Interviewer: How does a small protein grip a surface that mixes an exposed strand edge, aromatic rings and scattered charges? Our target is an S-type pyocin from Enterobacterales.

Its sequence is: MAHTGGPVQIPDRTTVTIYPKPEEVIRDTIIVFPADSELKPVYAVFNKPYGETNAKGKYSNRPYNPDKAGGPTKNLDWKGISIDQIGVDKVKLHTSRFGDSPDNKVMIDRLESILKGELQPTDIDKRYYSHELRELERYHALGVPDGVEDESVWNDAHTATLEDYKVNEKKSHYILQRLKKPMKQQS

The starting minibinder, 66 residues long, is: QIVNLDPDKMRRTKKGRKAKRLLLQIIETQEKIDKIKDKGSKERKELIKKLKELVEEFLKLLKEIQ

This is the structural model for those sequences.
């Protein structure tokens, strides 16, 4: 049941915006269409539907299925990782399956600058680099061909990778999330 | 109808980002329809047709994401 206002509210674009402030909780929303459209209302529930799951990540607090995650959780450490060309190439290989992603482009550009010695790695850079490399290993173990986006495996592989490094995305970010709207959405 | 959205998936996957763009188009189209007072106008009827197509595509895409 949505806790937001009723159908009389035609939300401005900020009510339906997908870009909440970083600390805001995403809220359930109802979209009511014109009566003569014959469309039923849409109840958008942000309850993290993860598919079939049988466990919950101890650190990430995300439901997942560890049997479909491309192998068991390990106890890995991102703090000591060295960022090198081979690893960055693998990050680019893995992230390419997700297409044009502003978040990945920002992080990959940073990794390239780190390789050139133009930027010092931060904790976020190290967590991102580690995460994408490990997630790629899980995709390989699951038999997903390079460059293929398989939506059915993402949550389990992603969540298990968070557990590998003991990361909660809301407490220890692994990707820069600067909330700027695309140019055409800011008007 | 109830659609379940994982906000991380909506940001991190190709189909999730497409679904978000479709949702924004739905809202924009709905706003345009609301501004047209003449319920019988050709423009409004065309926008309602567009809205139906966008919603159908959006819901189909969300089923594929699951």
């Amino acid at each position: 049941m949505a806790h937001t206002g009723g159908p009389v509210q035609i939300p401005d674009r900020t009510t339906v915006t997908i870009y909440p402030k970083p600390e805001e909780v995403i809220r359930d929303t109802i979209i009511v269409f014109p009566a003569d459209s014959e469309l039923k209302p849409v109840y958008a529930v942000f309850n993290k539907p993860y598919g079939e799951t049988n466990a919950k990540g101890k650190y990430s607090n995300r439901p997942y299925n560890p049997d479909k995650a491309g192998g068991p959780t390990k106890n890995l450490d991102w703090k000591g990782i060295s960022i090198d060309q081979i690893g960055v190439d693998k990050v680019k290989l893995h992230t390419s399956r997700f297409g044009d992603s502003p978040d990945n482009k920002v992080m990959i550009d940073r990794l390239e600058s780190i390789l050139k010695g133009e930027l010092q790695p931060t904790d976020i850079d190290k967590r991102y680099y580690s995460h994408e490399l490990r997630e790629l290993e899980r995709y390989h173990a699951l038999g997903v061909p390079d460059g293929v986006e398989d939506e059915s495996v993402w949550n389990d592989a992603h969540t298990a990778t968070l557990e590998d490094y003991k990361v909660n995305e809301k407490k220890s970010h692994y990707i820069l999330q600067r909330l700027k709207k695309p140019m055409k959405q800011q008007s | 109808q109830i659609v379940n959205l994982d906000p991380d998936k909506m940001r991190r996957t190709k189909k999730g980002r497409k679904a978000k763009r479709l949702l924004l188009q739905i809202i924009e189209t709905q706003e345009k329809i609301d501004k047209i007072k003449d319920k019988g106008s050709k423009e409004r009827k065309e926008l309602i047709k567009k809205l139906k197509e966008l919603v159908e595509e959006f819901l189909k895409l969300l089923k594929e994401i699951q």

Designer: Each feature calls for different chemistry: backbone hydrogen bonds, nonpolar packing or an opposite charge. The binder brings a short strand and three helices. All structures and binding effects here are predicted by computation, not measured. Each round is compared with the incumbent, the best design so far.

Interviewer: What happens with Lys14→Met and Leu23→Met together, in the binder's second helix?

Designer: The pair is predicted to impair binding. Lys14 lies against target Phe98, Gly99 and Glu149, with a backbone hydrogen bond to Glu149, while Leu23 touches target Val16. The variant cannot be placed reliably. Losing a positive charge near a glutamate may matter, but neither mutation can be blamed alone.

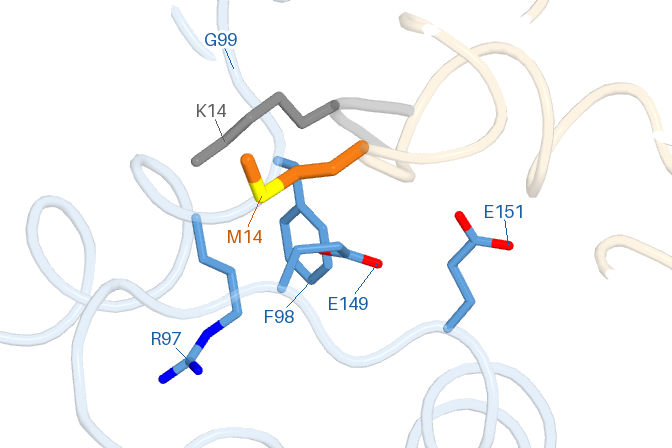
Lys14→Met, with the old side chain gray, the new one orange, and target residues including Phe98 and Glu149 blue. Each close-up shows one of several predicted models, with close polar atoms joined by dashes; a bond that most other predictions lack is treated as absent in the text.

Interviewer: And Thr13→Arg, in the loop before that helix?

Designer: It is expected to hurt. Threonine only grazes target Phe98 and Glu149, and no dependable arrangement emerges with arginine. The space may be too tight for a long side chain, despite the nearby negative charge.

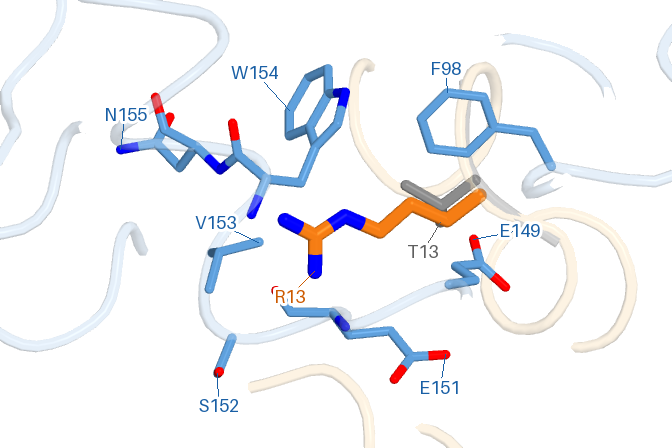
Thr13→Arg laid onto the earlier pose, near target Phe98, Glu149 and Trp154.

Interviewer: What about Leu51→Arg, in the third helix?

Designer: That is predicted to be deleterious. Leucine rests on target Phe33 and Leu39. The variant's placement is uncertain, but a charged group probably suits this greasy patch poorly.

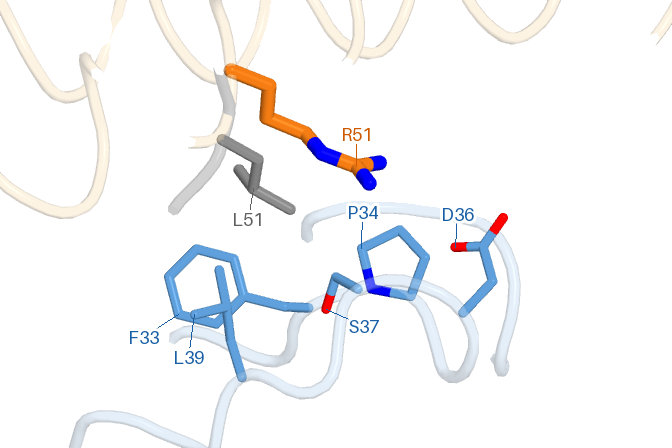
Leu51→Arg beside target Phe33, Pro34 and Leu39.

Interviewer: Suppose a charge in the second helix is reversed, with Arg17→Asp?

Designer: The reversal is predicted to impair binding. Arginine hydrogen-bonds to the backbone of target Phe98 and Asp100 and leans on Ser101. There is no trustworthy model of the new complex, but aspartate is shorter and cannot donate those bonds, a likely cause.

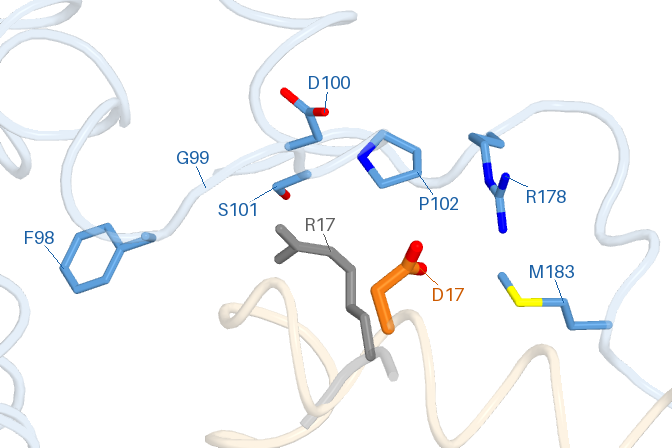
Arg17→Asp near target Phe98, Asp100 and Ser101.

Interviewer: How does Leu23→Gln fare?

Designer: It is expected to hurt. Leucine makes a nonpolar contact with target Val16, and with glutamine the binder has no clear placement. Since the variant carrying methionine here also falls behind, leucine's branched shape may matter along with its hydrophobicity.

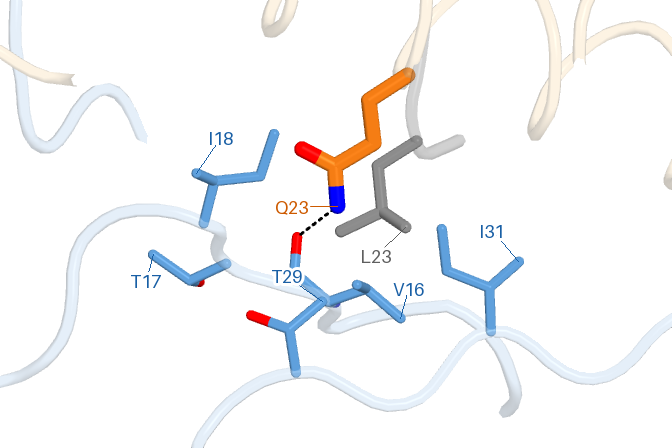
Leu23→Gln with target Val16, Ile18 and Ile31.

Interviewer: And Gln1→Trp, at the start of the binder's strand?

Designer: Tryptophan is predicted to be deleterious, so the starting design remains the incumbent. Gln1 pairs backbone to backbone with target Pro41 and Tyr43. Tryptophan could do the same in principle, and without a reliable structure the contacts leave the loss unexplained.

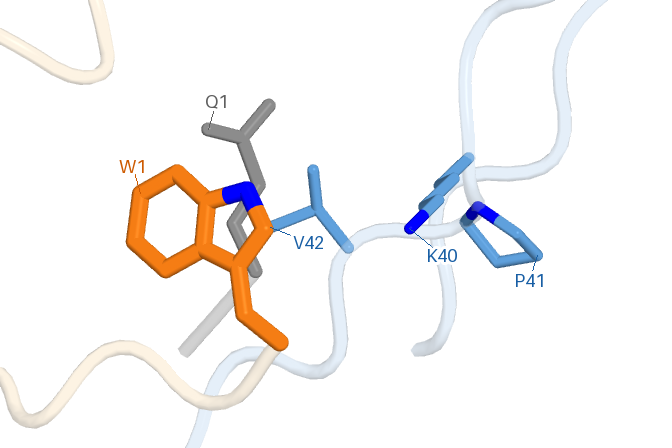
Gln1→Trp beside target Lys40, Pro41 and Val42.

Interviewer: What does Lys9→Tyr do in the first helix?

Designer: It is predicted to improve binding and is carried forward. Lysine touches target Trp154 and hydrogen-bonds to the backbone of Glu151. Tyrosine keeps Trp154, adds target Tyr50 and bonds to Glu149 instead, so its ring plausibly suits these aromatic neighbours. Elsewhere, binder Asp6 gains contact with Tyr50, while binder Asn4 loses its bond to target Asn47.

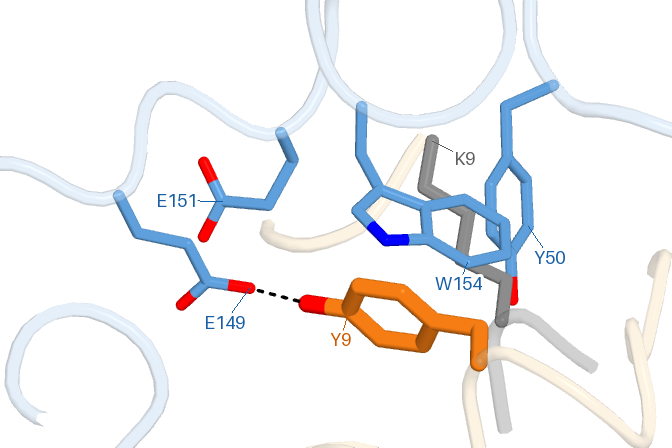
Lys9→Tyr among target Tyr50, Glu149, Glu151 and Trp154.

Interviewer: What if Pro7→Met comes with Tyr9→Lys in that helix?

Designer: Together they are predicted to be neutral, and the incumbent keeps Pro7 and Tyr9. Methionine touches target Phe46 where proline touches Asn47. Lysine now reaches both Tyr50 and Trp154 on the target, trading the Glu149 bond for a hydrogen bond and salt bridge with Glu151. The mutations may offset each other, but this round cannot separate them.

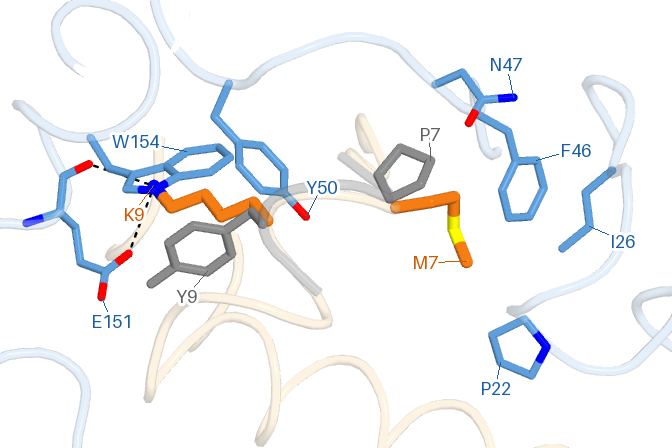
Tyr9→Lys and Pro7→Met with target Phe46, Tyr50, Glu151 and Trp154.

Interviewer: Back in the strand, what about Leu5→Trp?

Designer: That is expected to hurt. Leucine pairs with the backbone of target Val45 and Asn47 and sits against Phe46. Tryptophan meets target Arg27 instead, the binder shifts, and its Gln1 loses a backbone bond to target Pro41. The ring seems too bulky to preserve the strand pairing.

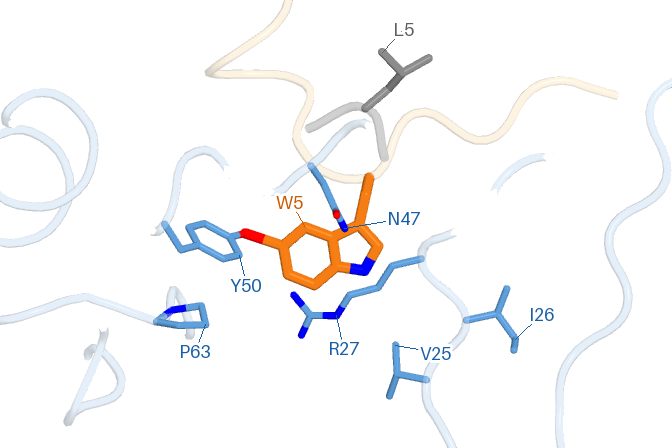
Leu5→Trp, with the old binder laid onto the new pose, near target Arg27 and Asn47.

Interviewer: And Ala19→Val, in the second helix?

Designer: It is predicted to improve binding greatly, and joins Tyr9 in the incumbent. Neither residue keeps a consistent contact with the target, so direct contacts do not explain it. Binder Asn4 gains hydrogen bonds to the backbone of target Asn47 and Lys48, although Tyr9 loses its bond to target Glu149. Valine may fill out the binder's own packing and adjust how it sits.

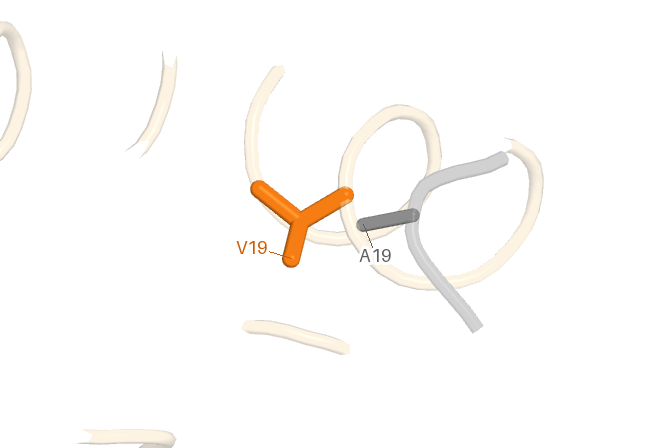
Ala19→Val, with no target residue close enough to draw.

Interviewer: How about Tyr9→Ser?

Designer: Serine is predicted to be deleterious. Like tyrosine, it touches target Tyr50 and Trp154, but presumably covers less of them. Binder Asn4 also loses its new backbone bonds, so the effect may be partly indirect.

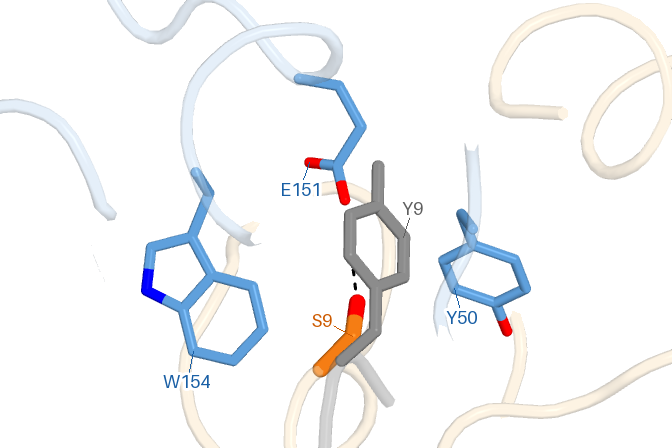
Tyr9→Ser beside target Tyr50, Glu151 and Trp154.

Interviewer: What comes of Arg21→Ser with Gln30→Leu, both in the second helix?

Designer: The combination is predicted to be beneficial, and both are kept. Position 21 has no lasting target contact either way. Gln30 touches target Pro7, Phe33 and Pro34 and hydrogen-bonds to the backbone of Val32, whereas leucine retains only Phe33 and Pro34. Binder Ile2 also gains contact with target Tyr43. Leucine may suit its nonpolar neighbours better, but the credit belongs to the pair.

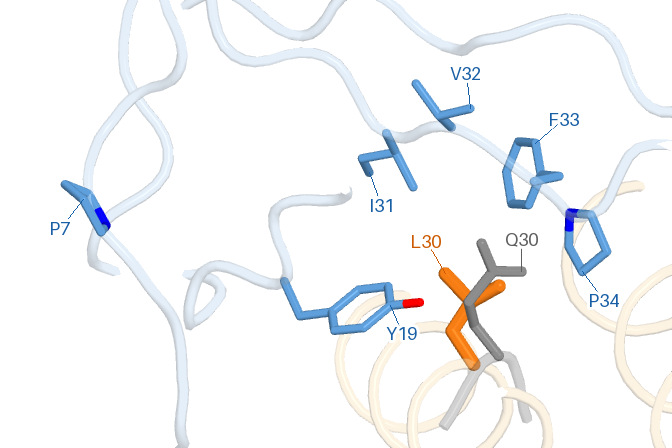
Gln30→Leu near target Val32, Phe33 and Pro34.

Interviewer: And Asp6→Ile, in the loop after the strand?

Designer: It is expected to hurt badly. Aspartate lies against target Phe46 and Tyr50, with a backbone hydrogen bond to Tyr50. Isoleucine touches target Lys48, Pro49 and Tyr50 but lacks that bond. A branched, nonpolar side chain may distort this loop.

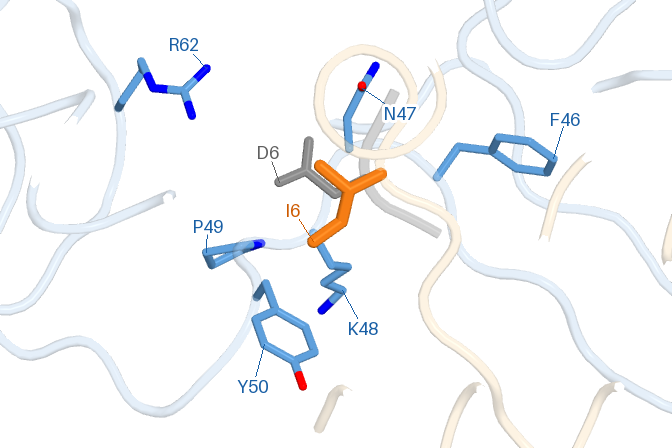
Asp6→Ile with target Phe46, Lys48, Pro49 and Tyr50.

Interviewer: What about Lys52→Tyr, in the third helix?

Designer: This is predicted to impair binding severely. Lysine spans target Ser37 and Leu39, while tyrosine keeps only Leu39. Farther away, binder Arg12 and Thr13 lose contact with target Trp154. The ring may alter the binder's seating, since the local change hardly explains so large a loss.

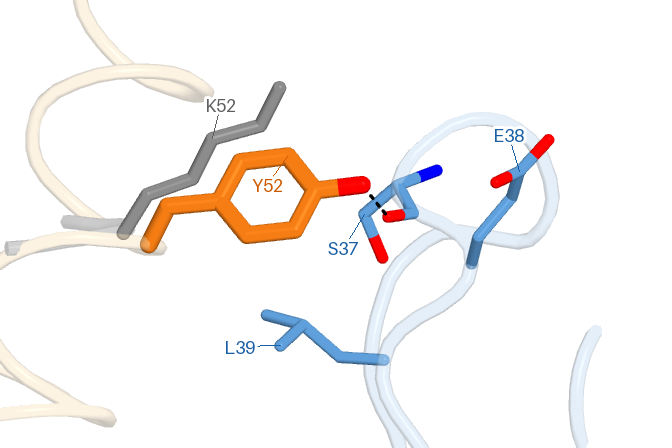
Lys52→Tyr beside target Ser37, Glu38 and Leu39.

Interviewer: And Asp34→Ala, in the second helix?

Designer: It is predicted to be neutral, so the incumbent stands. Neither residue stays in contact with the target. Binder Arg11 gains a hydrogen bond to target Gln177, and binder Lys20 a salt bridge with target Glu23, without evident benefit.

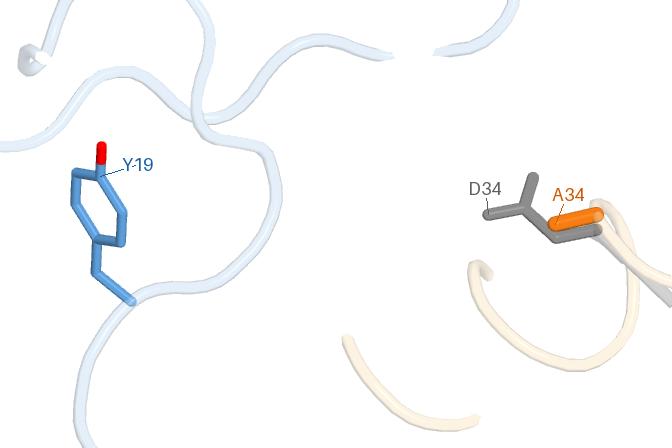
Asp34→Ala with target Tyr19.

Interviewer: Which design is best overall?

Designer: The one carrying Lys9→Tyr, Ala19→Val, Arg21→Ser and Gln30→Leu. It is predicted to bind far better than the start, with a confidently modelled interface.

Its sequence is: QIVNLDPDYMRRTKKGRKVKSLLLQIIETLEKIDKIKDKGSKERKELIKKLKELVEEFLKLLKEIQ

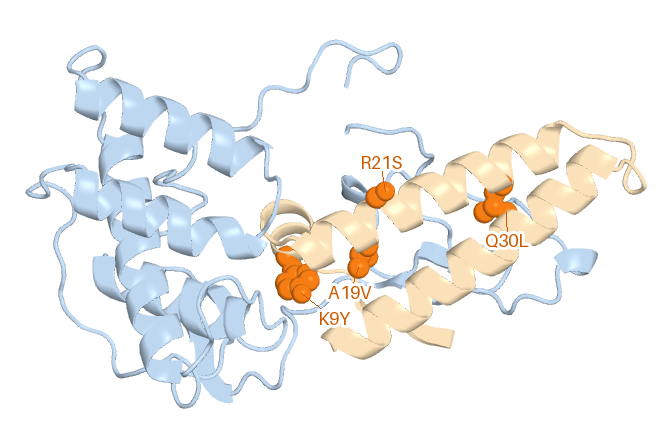
The final complex, with the target pale blue, the binder pale orange, and side chains that differ from the start as orange spheres.

Interviewer: So what does this target want from a binder?

Designer: The predictions favor a strand paired with the backbone of target Pro41, Tyr43 and Val45, followed by Asp6 against target Tyr50. At binder position 9 they favor a large side chain, best supported by tyrosine, across target Tyr50 and Trp154. They also favor a small Thr13 beside target Phe98, and Arg17 donating hydrogen bonds to the nearby target backbone.

On the target's Phe33, Pro34 and Leu39 patch, the favored design places nonpolar Leu30, Leu51 and Val55, with Lys52 at the rim, though Leu30 is supported only together with Ser21. Away from the interface, valine is strongly preferred to alanine at binder position 19.

The predictions argue against tryptophan at binder positions 1 and 5, isoleucine at 6, serine at 9, arginine at 13 or 51, aspartate at 17, glutamine at 23, methionines at 14 and 23 together, and tyrosine at 52.